# Substitutions in a nanobody against a Spo0A C-terminal domain protein

Our target was a Flavonifractor protein containing the C-terminal domain of sporulation initiation factor Spo0A. The site we will look at was a largely hydrophobic surface formed by helices and adjoining loops.

The target sequence, possibly one domain of the protein: MEIAARLRQLGFPSNYVGFPYLACAISLVQTEPEYLYQVFKCLYPAVATAFQTSAACVERDIRTLLCAYWRSGGQPLLQAISPRPLTARPTVSELIALLSGYFQDVGDL

The starting binder, a 113-residue nanobody: DVQLVESGGGLVQPGGSLRLSCAASESDGSMEIMAWYRQGPGEQRELVAVIMYDSRHGYADSVKGRFTISRDNAKNMVYLLMSNLRPEDTAVYYCNRLFGEPWGQGTQVTVSS

Here is the predicted structure of the unmutated complex.
Amino acid sequence: MEIAARLRQLGFPSNYVGFPYLACAISLVQTEPEYLYQVFKCLYPAVATAFQTSAACVERDIRTLLCAYWRSGGQPLLQAISPRPLTARPTVSELIALLSGYFQDVGDL
Amino acid sequence: DVQLVESGGGLVQPGGSLRLSCAASESDGSMEIMAWYRQGPGEQRELVAVIMYDSRHGYADSVKGRFTISRDNAKNMVYLLMSNLRPEDTAVYYCNRLFGEPWGQGTQVTVSS
């Protein structure tokens, strides 16, 4: 199942500009997990190149999506899939990490 | 198709407790992520709690520390233990797969003195 379909199943609104950016970021991290250690230098620029935009726009647009998801009642799901307790809304890089880990776990079956 | 039946609702005083139950007609892969939702009068249905097949779980901030979701996979049951209930918890509570359809009848919880 493709990353975008998995994101829709988790309730992420696909009409946000950041939705395809998030899907791409997760896909890149699944191929090269080291992207998570250098999100601003490597991950966001790689997504930005694919969509002909800037790394700053990628991060901002994913953050806007995350904020919307959190406000619309996404907290319980993010808590459930997080390997550690969530006490606050995750950052964009933390979101990518926890989604990548979750999708890898279900994909290994 | 899996059929889900909610039960255990009722009238309770503030500070009281209730245990909601969700019985599934069968178990299959569609029950990987199960959830409790609620819908108050004139409100939109909101996600209250989720639970994974392996019992990892999460809660909405409004109920964290007061509600406990659990499941018994051998019995195809999902539960919601609600403690320290408040009038704003008054709603119809529904059990479903995460973002699943259709919705059952739900079980009414009313918190009133």
């Amino acid at each position: 199942m493709e990353i975008a379909a998995r994101l829709r199943q988790l309730g992420f609104p696909s009409n946000y500009v950041g939705f395809p950016y998030l899907a791409c970021a997760i896909s890149l991290v699944q191929t090269e997990p080291e992207y998570l250690y250098q999100v601003f230098k490597c991950l966001y620029p790689a997504v930005a190149t694919a969509f002909q935009t800037s790394a700053a726009c990628v991060e901002r647009d994913i953050r806007t999506l995350l904020c919307a998801y959190w406000r619309s009642g996404g907290q319980p799901l993010l808590q459930a899939i997080s390997p550690r307790p969530l006490t606050a809304r995750p950052t964009v890089s933390e979101l990518i990490a926890l989604l990548s880990g979750y999708f890898q776990d279900v994909g290994d079956l | 198709d899996v059929q889900l039946v909610e039960s255990g609702g009722g009238l309770v005083q503030p500070g009281g407790s209730l245990r909601l139950s969700c019985a599934a007609s069968e178990s299959d892969g569609s029950m990987e992520i199960m959830a409790w939702y609620r819908q108050g009068p004139g409100e939109q249905r909101e996600l209250v709690a989720v639970i994974m097949y392996d019992s990892r779980h999460g809660y909405a901030d409004s109920v964290k520390g007061r509600f406990t979701i659990s499941r018994d996979n051998a019995k195809n049951m999902v539960y919601l233990l609600m403690s320290n209930l408040r009038p704003e918890d008054t709603a119809v509570y529904y059990c479903n797969r995460l973002f699943g359809e259709p919705w059952g009848q739900g079980t009414q919880v009313t918190v009133s003195s």

At the outset, the binder's framework residue L47 rested on target P76. From CDR2, V50 met target P76 and L77, while M52 lay against A80, I81 and Y102. From CDR3, L98 touched target L77, and F99 covered L10 and G11.

Every structure and effect you will meet here was predicted, and none came from a binding measurement. Each variant was built on, and compared with, the best design so far, which we will call the template.

## H57Y

We begin in CDR2, where H57Y was predicted to be neutral. Histidine only grazed target Q79 and A80, and the larger tyrosine did no more, so the template kept H57.

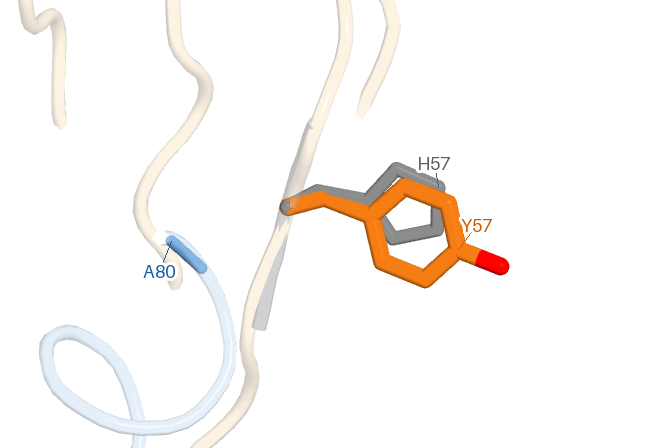
H57Y near target A80, with the old side chain in gray, the new one in orange and the target in blue. Throughout, dashed lines are the polar contacts of just the one model drawn; some don't hold up in repeat predictions, and the text doesn't count them.

## G58A

Next door, G58A was predicted to impair binding and was dropped. Glycine had lightly touched target P76, Q79 and A80, but with alanine the binder could not be placed reliably. Perhaps even a methyl group was too large, or the backbone needed glycine's flexibility.

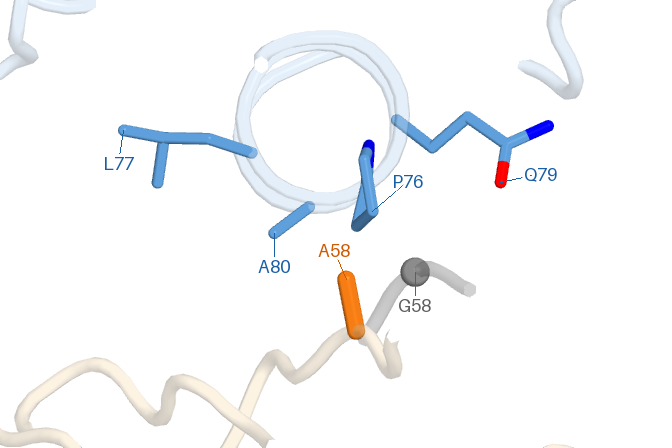
G58A with target P76, L77, Q79 and A80.

## G58Y

At the same position, G58Y was predicted to be deleterious. Glycine's light contacts gave way to an uncertain pose, plausibly because the ring had no room beside the target helix. G58 stayed.

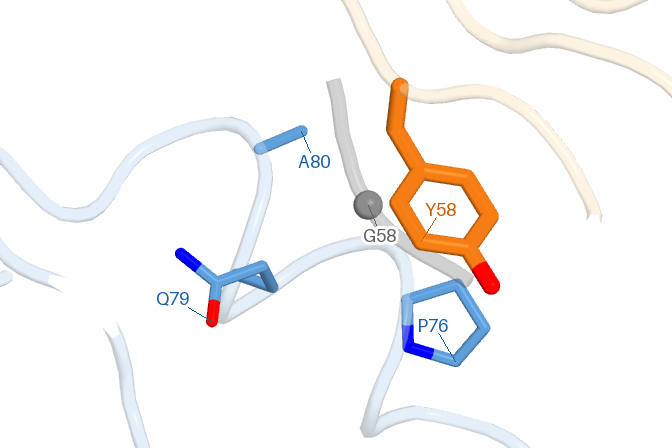
G58Y beside target P76, Q79 and A80.

## L98V and F99E

Over in CDR3, the variant pairing L98V with F99E was predicted to bind worse and was set aside. The original residues had covered target L77, L10 and G11, whereas the variant had no dependable pose. Shortening the leucine or placing a charge near nonpolar surface could each have been responsible.

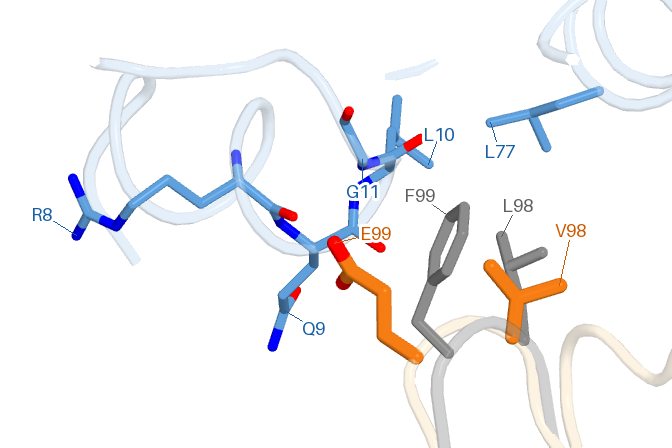
L98V and F99E overlaid on the template's pose, with target R8, Q9, L10, G11 and L77.

## G58S and Y59N

Back in CDR2, G58S with Y59N was predicted to be harmful, and neither was kept. G58 had skimmed target P76, Q79 and A80, and Y59 had brushed Q75 and P76. The new complex was too uncertain to interpret, although G58A suggested that losing glycine might have been enough.

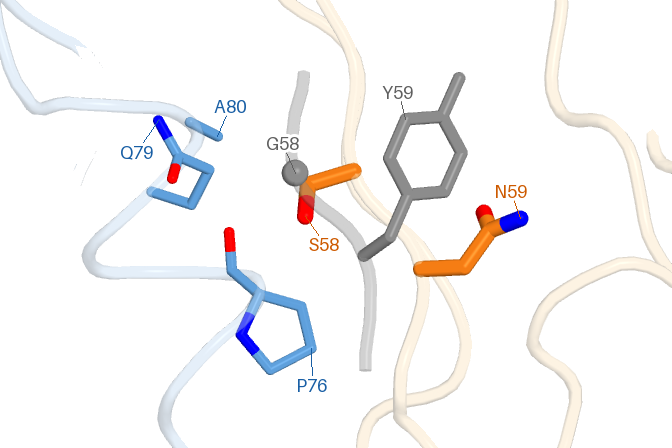
G58S and Y59N near target P76, Q79 and A80.

## F99N

The single CDR3 substitution F99N was predicted to improve binding. Where phenylalanine had lain against target L10 and G11, asparagine formed a hydrogen bond to the backbone of Q9, and binder L98 gained packing against target L10. A small, neutral amide apparently suited this accessible backbone better than a ring did. N99 entered the template.

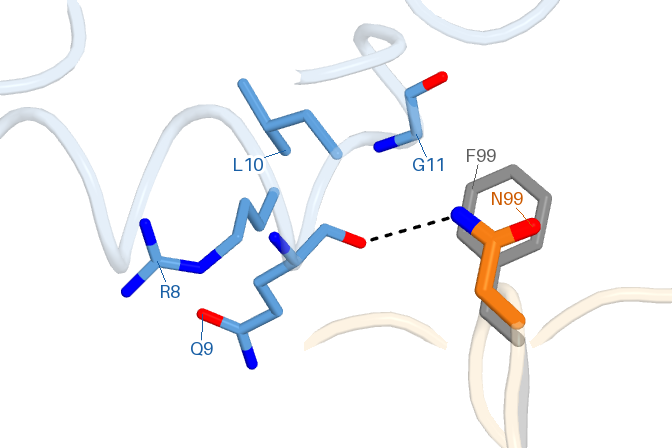
F99N with target R8, Q9, L10 and G11.

## Y59F

On this template, Y59F in CDR2 was predicted to be strongly deleterious and was not adopted. Y59 had made a hydrogen bond to target Q79, and the variant had no reliable pose. Notice that the bond used the backbone, so the contacts did not explain why removing a side-chain hydroxyl cost so much.

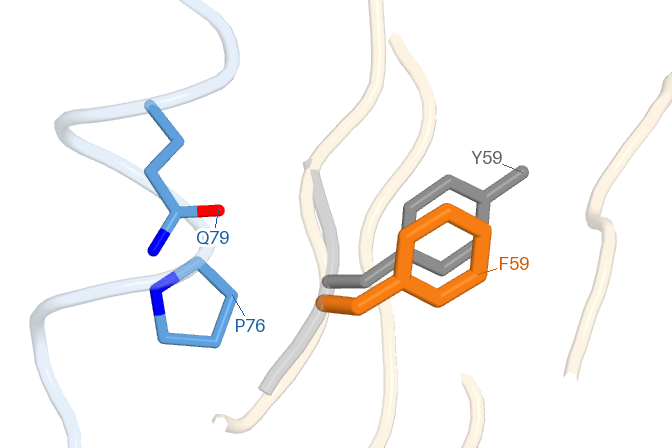
Y59F beside target P76 and Q79.

## M31I

In CDR1, M31I was predicted to be harmless but brought no gain. Neither the flexible methionine nor the branched isoleucine made lasting contact with the target, and the template was unchanged.

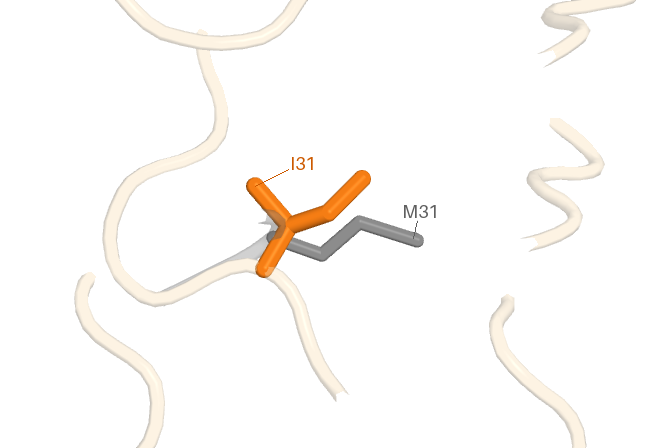
M31I, with no target residue close enough to be drawn.

## M52T

The CDR2 substitution M52T was predicted to be beneficial and was carried forward. Methionine had packed against target A80, I81 and Y102, while threonine only brushed A80 and I81. However, binder I33 now settled against target Y102. One reading is that the shorter side chain made room for CDR1 to approach that ring.

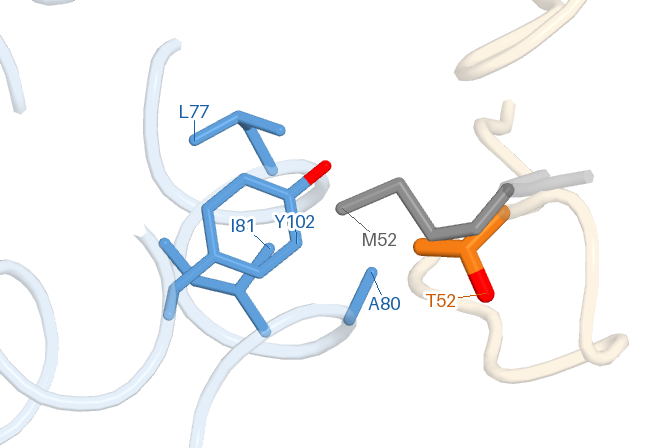
M52T among target L77, A80, I81 and Y102.

## R56K

Also in CDR2, R56K was predicted to impair binding, so arginine stayed. It had lightly touched target A80, I81 and Y102. Lysine reached only the first two, although binder E32 gained packing against target V106. Since both residues carry a positive charge, arginine's reach or its broader hydrogen-bonding group may have mattered.

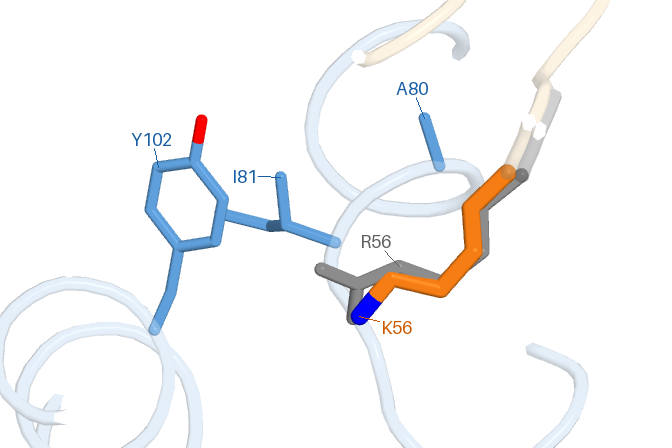
R56K with target A80, I81 and Y102.

## I33L

With I33L in CDR1, the nanobody was predicted to bind better, and this became the template. Both isomers packed against target L77 and Y102. The gains appeared nearby, in the packing of binder V50 against target L77 and A80, and of binder T52 against A80. Moving the side-chain branch outward may have let these surfaces fit more closely.

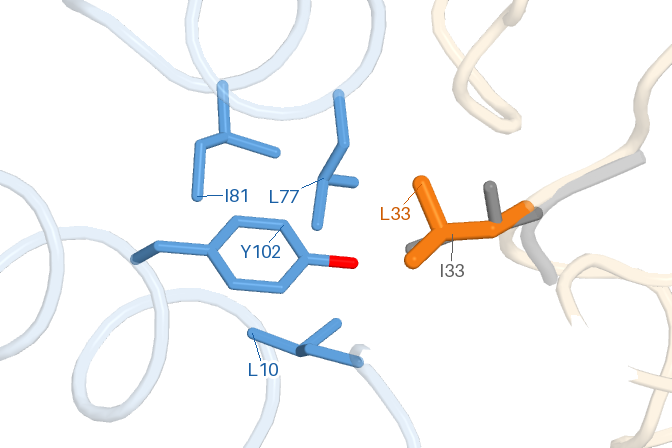
I33L among target L10, L77, I81 and Y102.

## L33F and G58R

Combining L33F in CDR1 with G58R in CDR2 was predicted to be very harmful, and the template stood. Leucine had fitted against target L77 and Y102, with glycine skirting P76, Q79 and A80, but the variant could not be positioned with confidence. Both substitutions added bulk, and either could have crowded the interface.

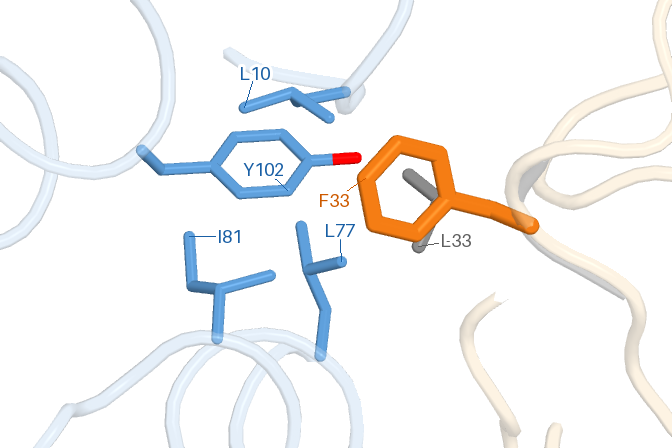
L33F overlaid on the template's pose, with target L10, L77, I81 and Y102.

## Y59F on the template carrying T52 and L33

Here Y59F was predicted to be neutral, and tyrosine remained. Both residues made the backbone hydrogen bond to target Q79, which needs no hydroxyl. Recall the large predicted penalty earlier: the effect of this substitution seemed to depend on the surrounding sequence.

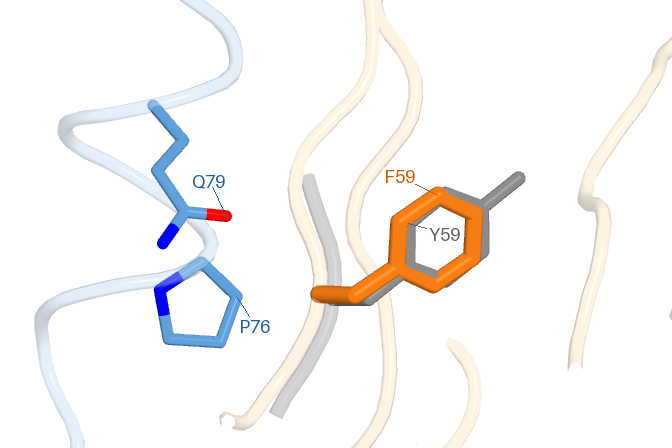
Y59F near target P76 and Q79.

## G58F

Returning to binder position 58, G58F was predicted to impair binding severely and was discarded. Glycine had again just touched target P76, Q79 and A80, and phenylalanine left no trustworthy pose. As with alanine and tyrosine, limited space or backbone geometry was a likely cause.

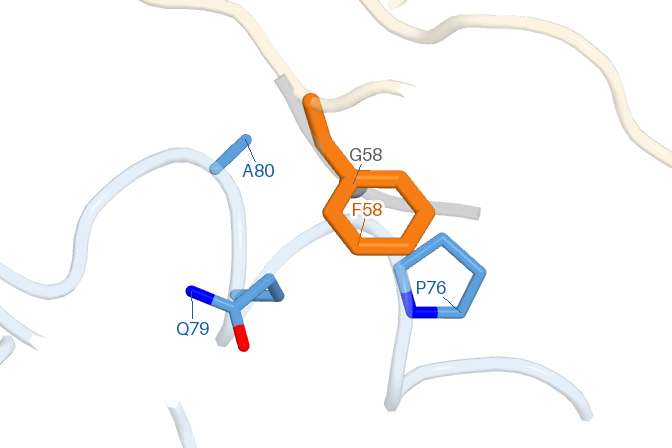
G58F beside target P76, Q79 and A80.

## M31I and Y59F

Together, M31I in CDR1 and Y59F in CDR2 were predicted to be helpful, and both joined the template. Position 31 still had no stable target contact. F59 lost the backbone bond to target Q79 and merely grazed Q75 and P76, while binder E32 gained packing against target Y102. A subtle shift of CDR1 might explain this, but neither substitution had helped alone, so the credit went to the pair.

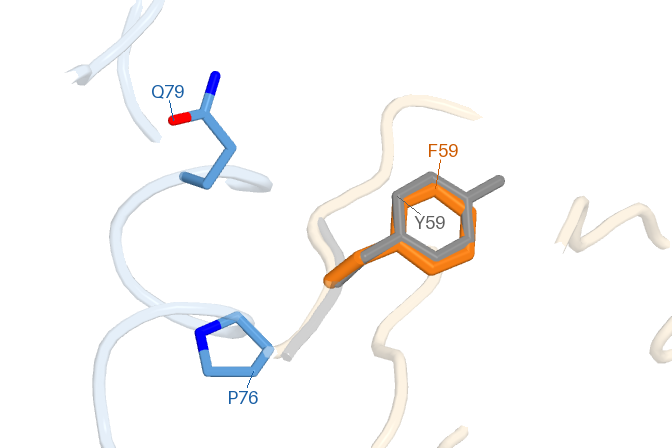
The Y59F substitution of this pair, with target P76 and Q79.

## E32N and F59Y

The variant carrying E32N in CDR1 and the CDR2 reversion F59Y was predicted to bind far worse and was not kept. E32 had hydrogen-bonded to target Y102 and packed against Y102, V106 and L109. The shorter, uncharged asparagine retained only the bond. Y59 regained its backbone bond to target Q79, but binder framework residue D61 lost its hydrogen bond to target Q75. Those losses probably outweighed the gain, though the two substitutions could not be separated.

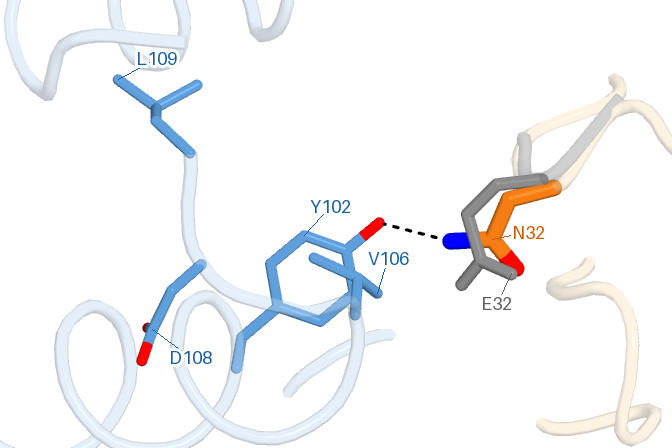
E32N with target Y102, V106, D108 and L109.

## The retained substitutions: M31I, I33L, M52T, Y59F and F99N

The best design carried these five substitutions. It was predicted to bind far better than the starting nanobody, and its interface was modelled with confidence.

Its sequence: DVQLVESGGGLVQPGGSLRLSCAASESDGSIELMAWYRQGPGEQRELVAVITYDSRHGFADSVKGRFTISRDNAKNMVYLLMSNLRPEDTAVYYCNRLNGEPWGQGTQVTVSS

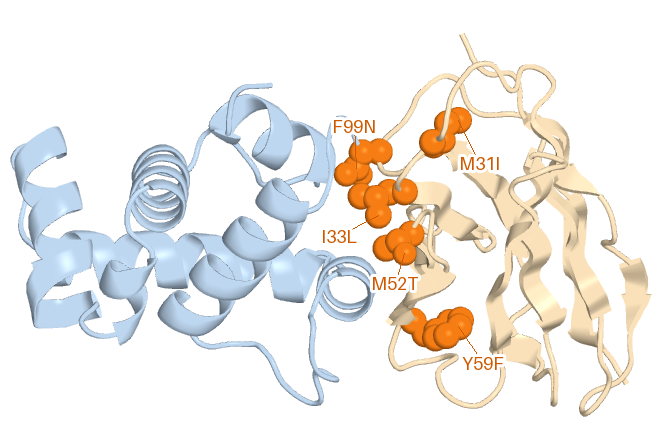
The whole complex, with the target in pale blue, the binder in pale orange and the substituted side chains as orange spheres.

So what did this target want from a binder? At the center, the predictions favored medium-sized aliphatic side chains: binder L33 against target L77 and Y102, L47 and V50 over target P76, and L98 against target L10 and L77. Beside target A80, they preferred a compact threonine to methionine at position 52.

Around that center, they favored polar groups able to reach a partner. Binder N99 hydrogen-bonded to the backbone of target Q9 and L10, R56 to the backbone of target I81, and D61 to target Q75. Binder E32 both bonded to target Y102 and packed along Y102, V106 and L109. I31 and F59 were favored only together.

As for what to avoid, the predictions argued against lysine at binder position 56 and, on evidence from paired substitutions alone, cautioned against asparagine at 32 or 59, phenylalanine at 33, valine at 98 and glutamate at 99. Most consistently, they disfavored replacing G58, where the binder passed close to the target helix.